# Designing a nanobody against isochorismate-pyruvate lyase

## The target and its site

The target was isochorismate-pyruvate lyase from Ruminiclostridium, and the sequence used may represent one domain of it.

Target sequence: MKEELEAVRAEIDNIDNIIVDSLVKRINCVLKVVKYKTSEEDVIGCDRVKIVLDKVRNKAIEAGGHEEMIVEIYKQIIDVLTDMQLEILRSRNE

Starting nanobody: QVQLVESGGGLVQAEGSLRLSCLVSGDLFSDSWLGWYRQAPGKQREFVARISSTGRTAYADSVRGRFTISKDNSKKTLYLQMGSLQPEDTAVYYCRLFHGDGYWGQGTQVTVSS

The two are predicted to dock like this:
Amino acid sequence: MKEELEAVRAEIDNIDNIIVDSLVKRINCVLKVVKYKTSEEDVIGCDRVKIVLDKVRNKAIEAGGHEEMIVEIYKQIIDVLTDMQLEILRSRNE
Amino acid sequence: QVQLVESGGGLVQAEGSLRLSCLVSGDLFSDSWLGWYRQAPGKQREFVARISSTGRTAYADSVRGRFTISKDNSKKTLYLQMGSLQPEDTAVYYCRLFHGDGYWGQGTQVTVSS
């Protein structure tokens, strides 16, 4: 029982390595994209956000489900990275 | 279509408080970034505060610590609690919903007397 729990926790730790590596890569890509944005409307990008959320929903379905939870998580990822971009935009325009 | 209606403006003495409200019609409120902007006479419209679709907040340096942005999804209402008001805060305050090019309210006047 306790050994089975520790084994699952170790598996989660391994998965977290992949998640963190991928998020760092995503953040670095967003840092490149923000260089092409000139307005708050460009950064917030409501139409683009809808496209991304639709894509991740479909990816979750293909990977085995949990699509509602995945979309919720991605909304947070997008909001954090949008906030980062808005601060970069504001500092550039000062 | 989406409409934004500000209220709660008025005349207040320096160091006073006001709470602005912005009622948003339509289904976009809960999933949209929202913000407050202001325009003083003869000046450009400037950012005051924003709240993200997930509740993260940000403020202009000039209002940080004095103003608080919040929202109530069930009432589809955005708020700006303004404290320690100074004459420099005198402006027309606009709420904004970010969708496409964005939606703006018509504004509410805030006048702070010395």

Numbering is sequential along each chain and follows no antibody scheme. None of these binders was made or tested in a laboratory, and all structures and binding effects are predictions.

The site was mostly helical and strongly acidic. One stretch of the target presented K75, Q76, D79, V80, T82, D83, L86, E87 and R90. Another contributed E40, E41, C46 and D47, with I44 and G45 in an intervening loop.

The nanobody approached with its three binding loops, CDR1 to CDR3, and part of its framework. In CDR1, W33 bridged the two stretches. In CDR2, R50, S52, S53, T54 and R56 lined the helix carrying target D79, while R96 and F98 in CDR3 faced target E40, E41 and I44. Framework residues Y37 and F47 met target E40 and R90, respectively. Each variant was built on and compared with the current lead, initially this starting design.

## F98L

Replacing F98 with leucine was predicted to be harmless, but brought no gain. Both side chains rested against target I44, suggesting that this hydrophobic contact in CDR3 did not require an aromatic ring. The starting design remained the current lead.

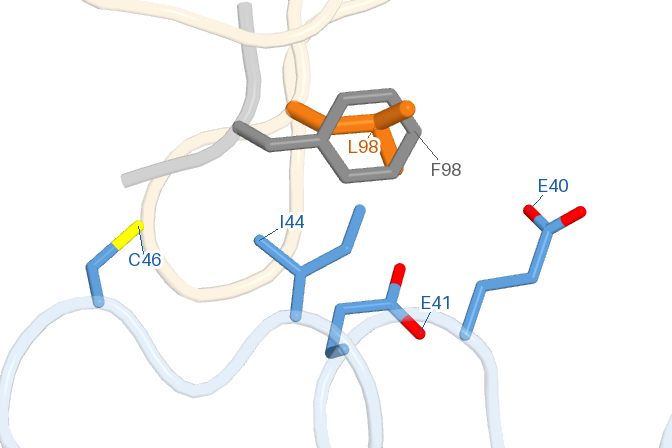
F98L near target E40, E41, I44 and C46, with the old side chain in gray, the new one in orange and target residues in blue. These views use one predicted model apiece and draw its polar contacts as dashes; the text counts only contacts that most of the models share.

## R50L and F98L

The variant combining R50L with F98L ranked worse and was dropped. In CDR2, R50 had formed salt bridges with target D83 and E87 and touched L86, while binder F98 had met target I44. The variant could not be placed reliably, so its contacts were unknown. Since F98L alone had been neutral, removing the arginine from its acidic partners was the likelier cause.

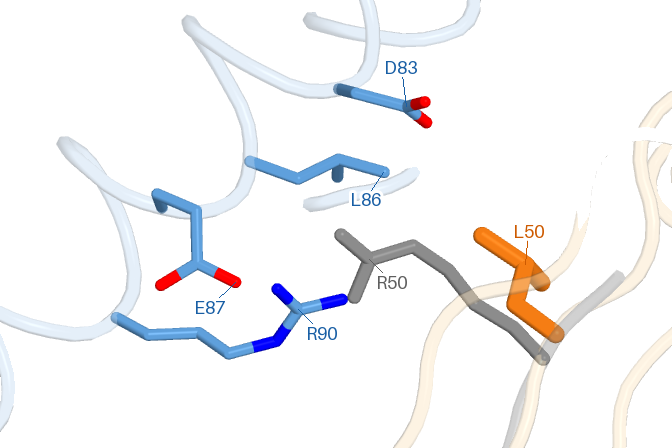
R50L shown with target D83, L86, E87 and R90.

## S53D

S53D in CDR2 was disfavored by the calculation. The serine had hydrogen-bonded to target D79, and no dependable arrangement emerged for the aspartate variant. Repulsion between neighboring carboxylates was a plausible explanation. S53 was retained.

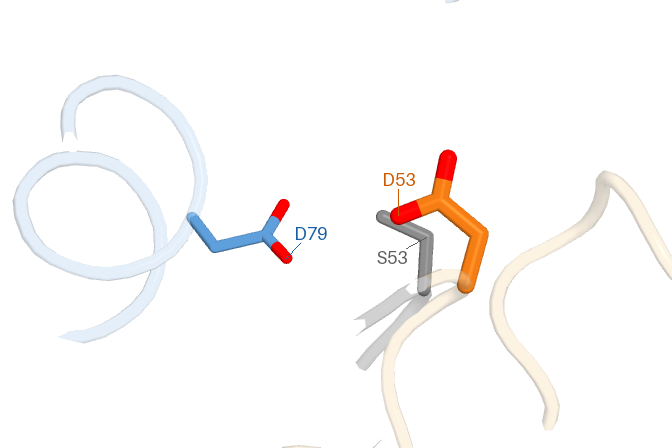
S53D shown with target D79.

## R56Y

The CDR2 replacement R56Y was expected to hurt binding. Arginine had lain against target D79 and V80 and formed a salt bridge with D83. Tyrosine offers a broad surface but no positive charge, which may have suited this acidic helix less well, although the modelled complex was too uncertain to tell. The current lead was unchanged.

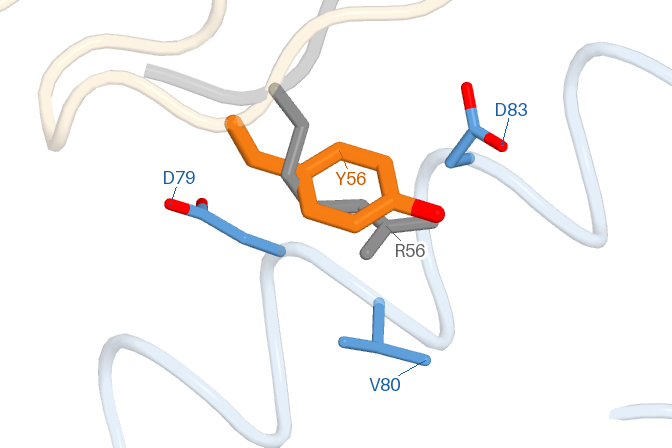
R56Y beside target D79, V80 and D83.

## T54M and R96K

Together, T54M and R96K produced a large predicted gain. In CDR2, methionine kept threonine's contacts with target K75, Q76 and D79 but gave up its hydrogen bonds to D79. In CDR3, lysine preserved the salt bridges to target E40 and E41 without arginine's packing against E41. Binder R56 also moved its salt bridge from target D83 to D79.

The longer, flexible methionine may have fitted the helix surface better, but neither replacement was tried alone, so the credit belonged to the pair. This variant became the current lead.

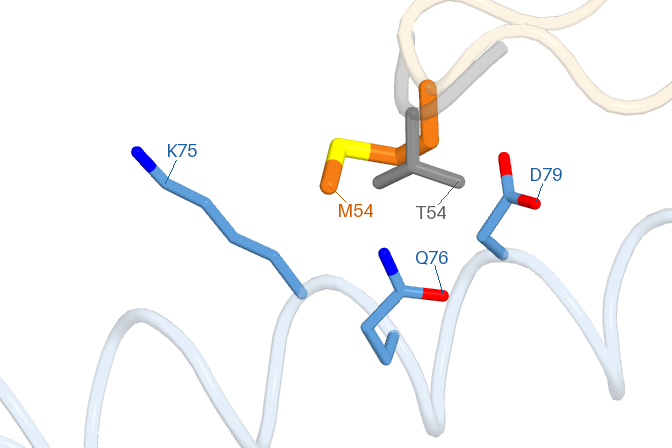
T54M against target K75, Q76 and D79.

## G102A

With G102A in CDR3, the ranking hardly moved. Glycine had only grazed target E41, whereas alanine made closer contact, as did binder F98. There seemed to be room for a methyl group but little benefit from it, and glycine was kept.

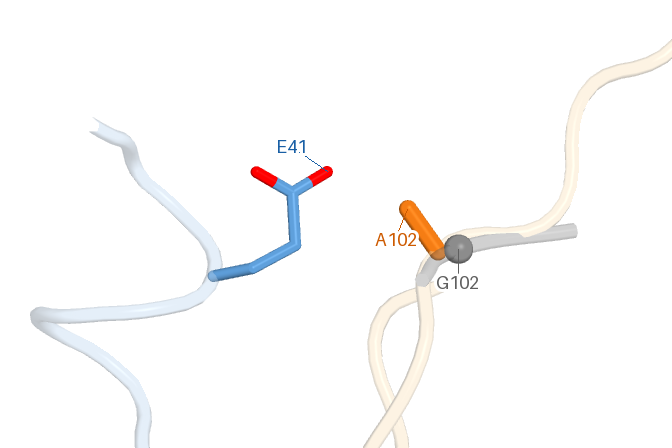
G102A next to target E41.

## S52Q

S52Q was predicted to be very harmful and was not carried forward. The small CDR2 serine had hydrogen-bonded to target D79. Glutamine can also form hydrogen bonds, but its extra length may have been difficult to accommodate so close to the helix. No trustworthy model of the complex was available to check this.

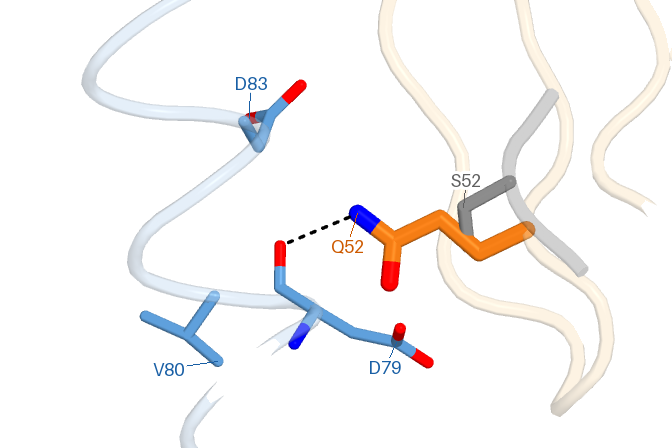
S52Q with target D79, V80 and D83.

## R50Q

The calculation disfavored R50Q in CDR2. Arginine had paired with target D83 and E87 and touched L86, at the price of sitting near the positive target R90. Glutamine removed that like-charge pairing and hydrogen-bonded to D83 and R90. These neutral bonds apparently did not make up for the lost salt bridges and packing, so R50 stayed.

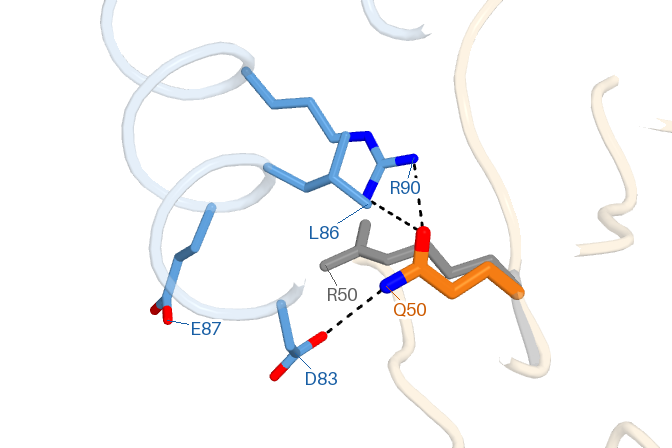
R50Q among target D83, L86, E87 and R90.

## G100D

G100D in CDR3 was expected neither to help nor to hurt. Like glycine, aspartate only brushed target E41, and elsewhere binder Y37 lost its packing against target E40. The new carboxylate appeared to find no partner, and the current lead stood.

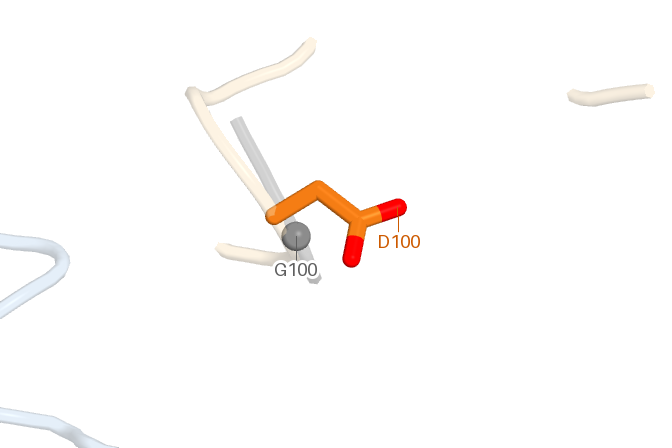
G100D, with no target residue close enough to be drawn.

## F98V

The F98V variant ranked better. Phenylalanine had contacted target E40 and I44 in the current lead, whereas valine contacted E41 and I44, and the backbone of binder G102 gained a hydrogen bond to target E41. Because leucine had been neutral on the starting design, valine's shorter, beta-branched shape may have mattered more than simply removing the ring, perhaps by letting CDR3 settle against the target. F98V joined the current lead.

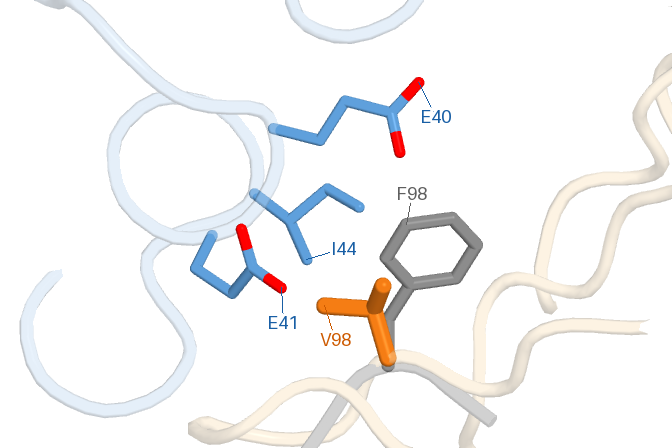
F98V beside target E40, E41 and I44.

## R50W and S52Q

Combining R50W and S52Q in CDR2 brought a large predicted loss. Tryptophan lay against target I44, abandoning arginine's contacts with D83, L86 and E87. Glutamine hydrogen-bonded to target D83 and the backbone of D79, in place of serine's bond to D79.

The neighbors changed too: binder W33 lost contact with target D83, binder M54 lost contact with target D79, and binder R56 switched its salt bridge back to D83. The bulkier pair probably disturbed the fit along the helix while also removing a useful charge. S52Q had been very harmful alone, so tryptophan's share was unclear. Neither was kept.

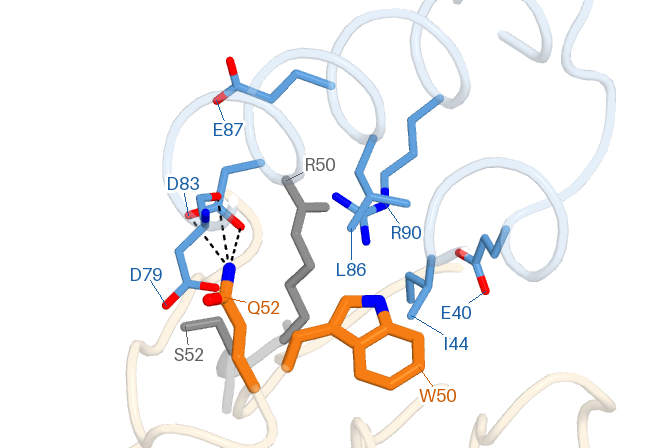
R50W and S52Q with target E40, I44, D79, D83, L86, E87 and R90.

## W33S and M54T

The variant carrying W33S and the reversion M54T ranked far worse and was discarded. W33 in CDR1 had covered target I44, T82, D83 and L86, while M54 in CDR2 had covered target K75, Q76 and D79. The variant's position on the target was uncertain. Both replacements removed nonpolar surface, a likely reason for the loss, but their effects could not be separated.

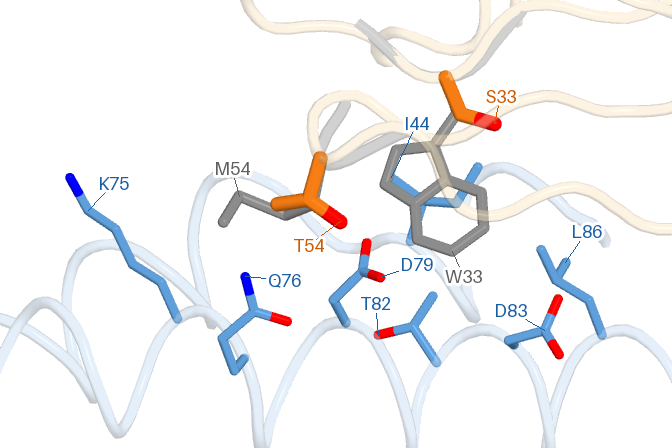
W33S and M54T laid onto the earlier design's pose, with target I44, K75, Q76, D79, T82, D83 and L86.

## G100N

G100N was predicted to be helpful. Glycine had made only glancing contact with target E41 and C46. Asparagine reached target D47, resting against it and hydrogen-bonding to its side chain and to the backbones of C46 and D47. Next door in CDR3, H99 gained a backbone-to-backbone hydrogen bond with target C46.

The similarly sized aspartate had made no difference on an earlier lead. The contrast suggested a role for the amide, which can donate hydrogen bonds and carries no charge to repel D47. This variant became the current lead.

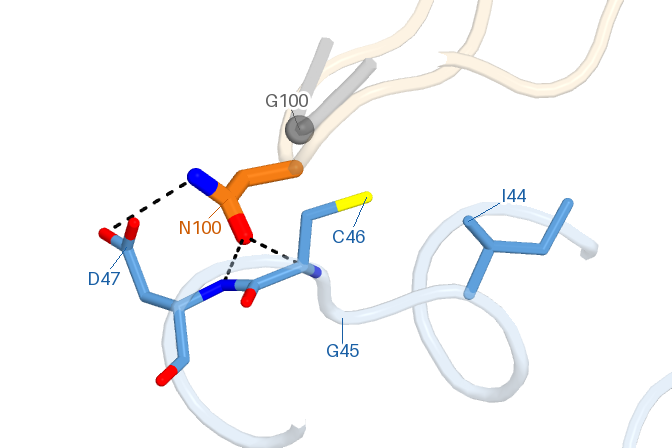
G100N alongside target I44, G45, C46 and D47.

## M54S and V98H

M54S with V98H was strongly disfavored by the calculation. In CDR2, serine hydrogen-bonded to target D79 but lost methionine's packing against K75, Q76 and D79. In CDR3, histidine contacted target E40 and I44 rather than E41 and I44. Binder R56 shifted its salt bridge to target D83, and binder H99 lost its backbone bond to target C46. Poorer coverage of the helix, a disturbed CDR3 or both could have been responsible. The current lead kept M54 and V98.

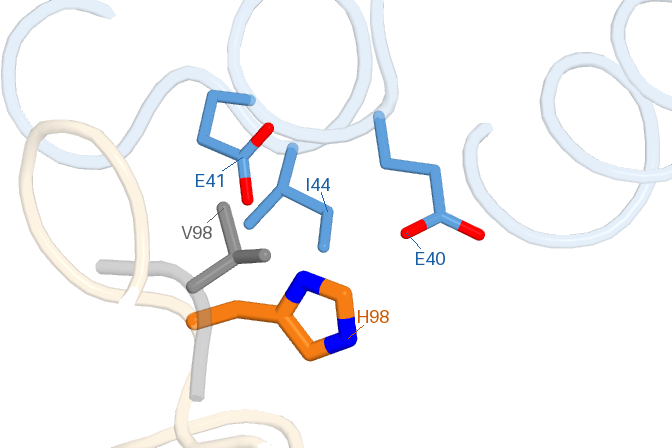
V98H near target E40, E41 and I44.

## D31L and W33Y

The CDR1 replacements D31L and W33Y together gave a predicted loss and were set aside. Position 31 scarcely reached target C46 with either side chain. Tyrosine retained tryptophan's contacts with target I44, T82 and L86, but exchanged its packing against D79 and D83 for a hydrogen bond to D79. Binder R50 lost its bond to the backbone of target D83, while binder N100 gained contact with target C46. The smaller ring seemed the likelier cause, though an effect of D31L could not be excluded.

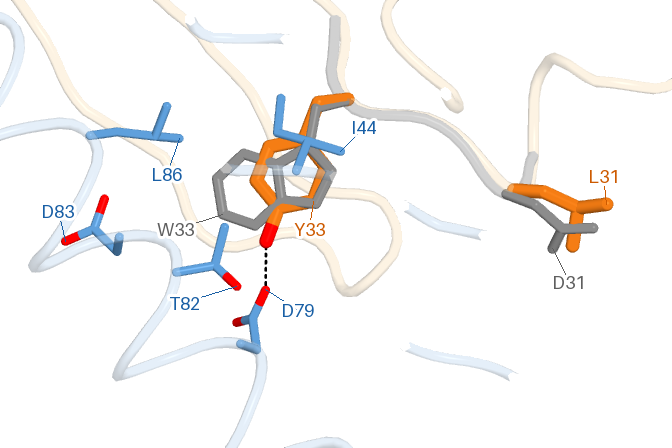
W33Y and D31L with target I44, D79, T82, D83 and L86.

## W33I

W33I was expected to hurt binding severely. Tryptophan had spanned target I44, D79, T82, D83 and L86, whereas isoleucine reached only I44. Hydrophobicity alone therefore seemed insufficient at this CDR1 position, where the broad indole ring could touch both stretches of the site. W33 was retained.

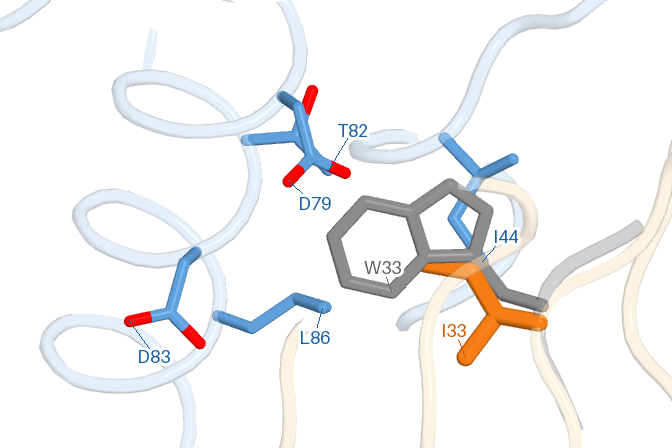
W33I facing target I44, D79, T82, D83 and L86.

## G102L

The G102L variant ranked worse and was not adopted. Leucine pressed against target E41 in place of glycine's backbone hydrogen bond. Binder K96 lost its salt bridge to target E41, binder Y37 its packing against target E40, and binder H99 its backbone bond to target C46. Since alanine had been tolerated on an earlier lead, leucine's greater bulk probably displaced CDR3.

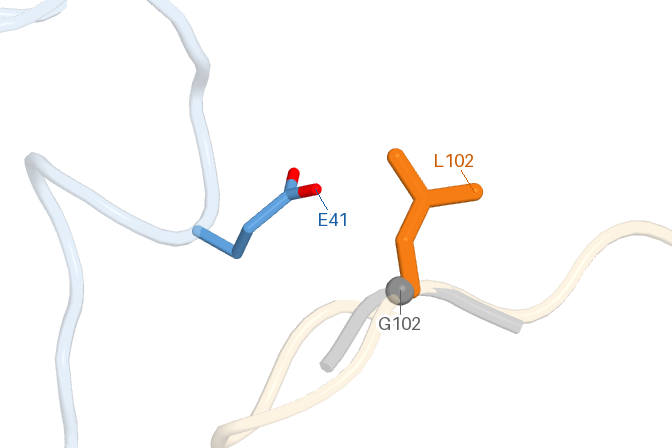
G102L beside target E41.

## The resulting design

The best design carried T54M, R96K, F98V and G100N. It ranked far better than the starting nanobody, and its interface was predicted with confidence.

Final nanobody: QVQLVESGGGLVQAEGSLRLSCLVSGDLFSDSWLGWYRQAPGKQREFVARISSMGRTAYADSVRGRFTISKDNSKKTLYLQMGSLQPEDTAVYYCKLVHNDGYWGQGTQVTVSS

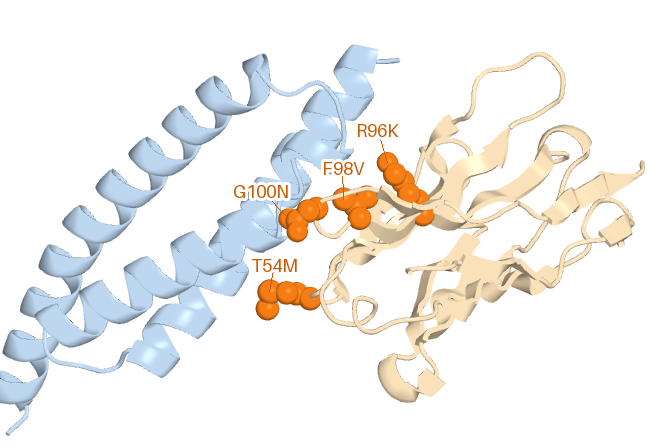
The whole final complex, with the target in pale blue, the binder in pale orange and side chains that differ from the start as orange spheres.

## What this target wants from a binder

The predictions favored a broad aromatic side chain, binder W33, between target I44 and the helix bearing D83 and L86. Along that helix they favored positive charge from binder R50 and R56 and small hydroxyl-bearing residues at 52 and 53. Binder M54, covering target K75, Q76 and D79, was favored jointly with binder K96, paired with target E40 and E41. Elsewhere in CDR3, the preferences were a compact hydrophobic valine at 98, an asparagine at 100 to hydrogen-bond with target C46 and D47, and little or no side chain at 102.

The calculations argued against removing the charge at binder positions 50 or 56, lengthening 52 to glutamine, placing an acid at 53, trading the indole at 33 for isoleucine, or adding bulk at 102. Variants with a short polar residue restored at 54 also fared poorly, though always in company with another replacement.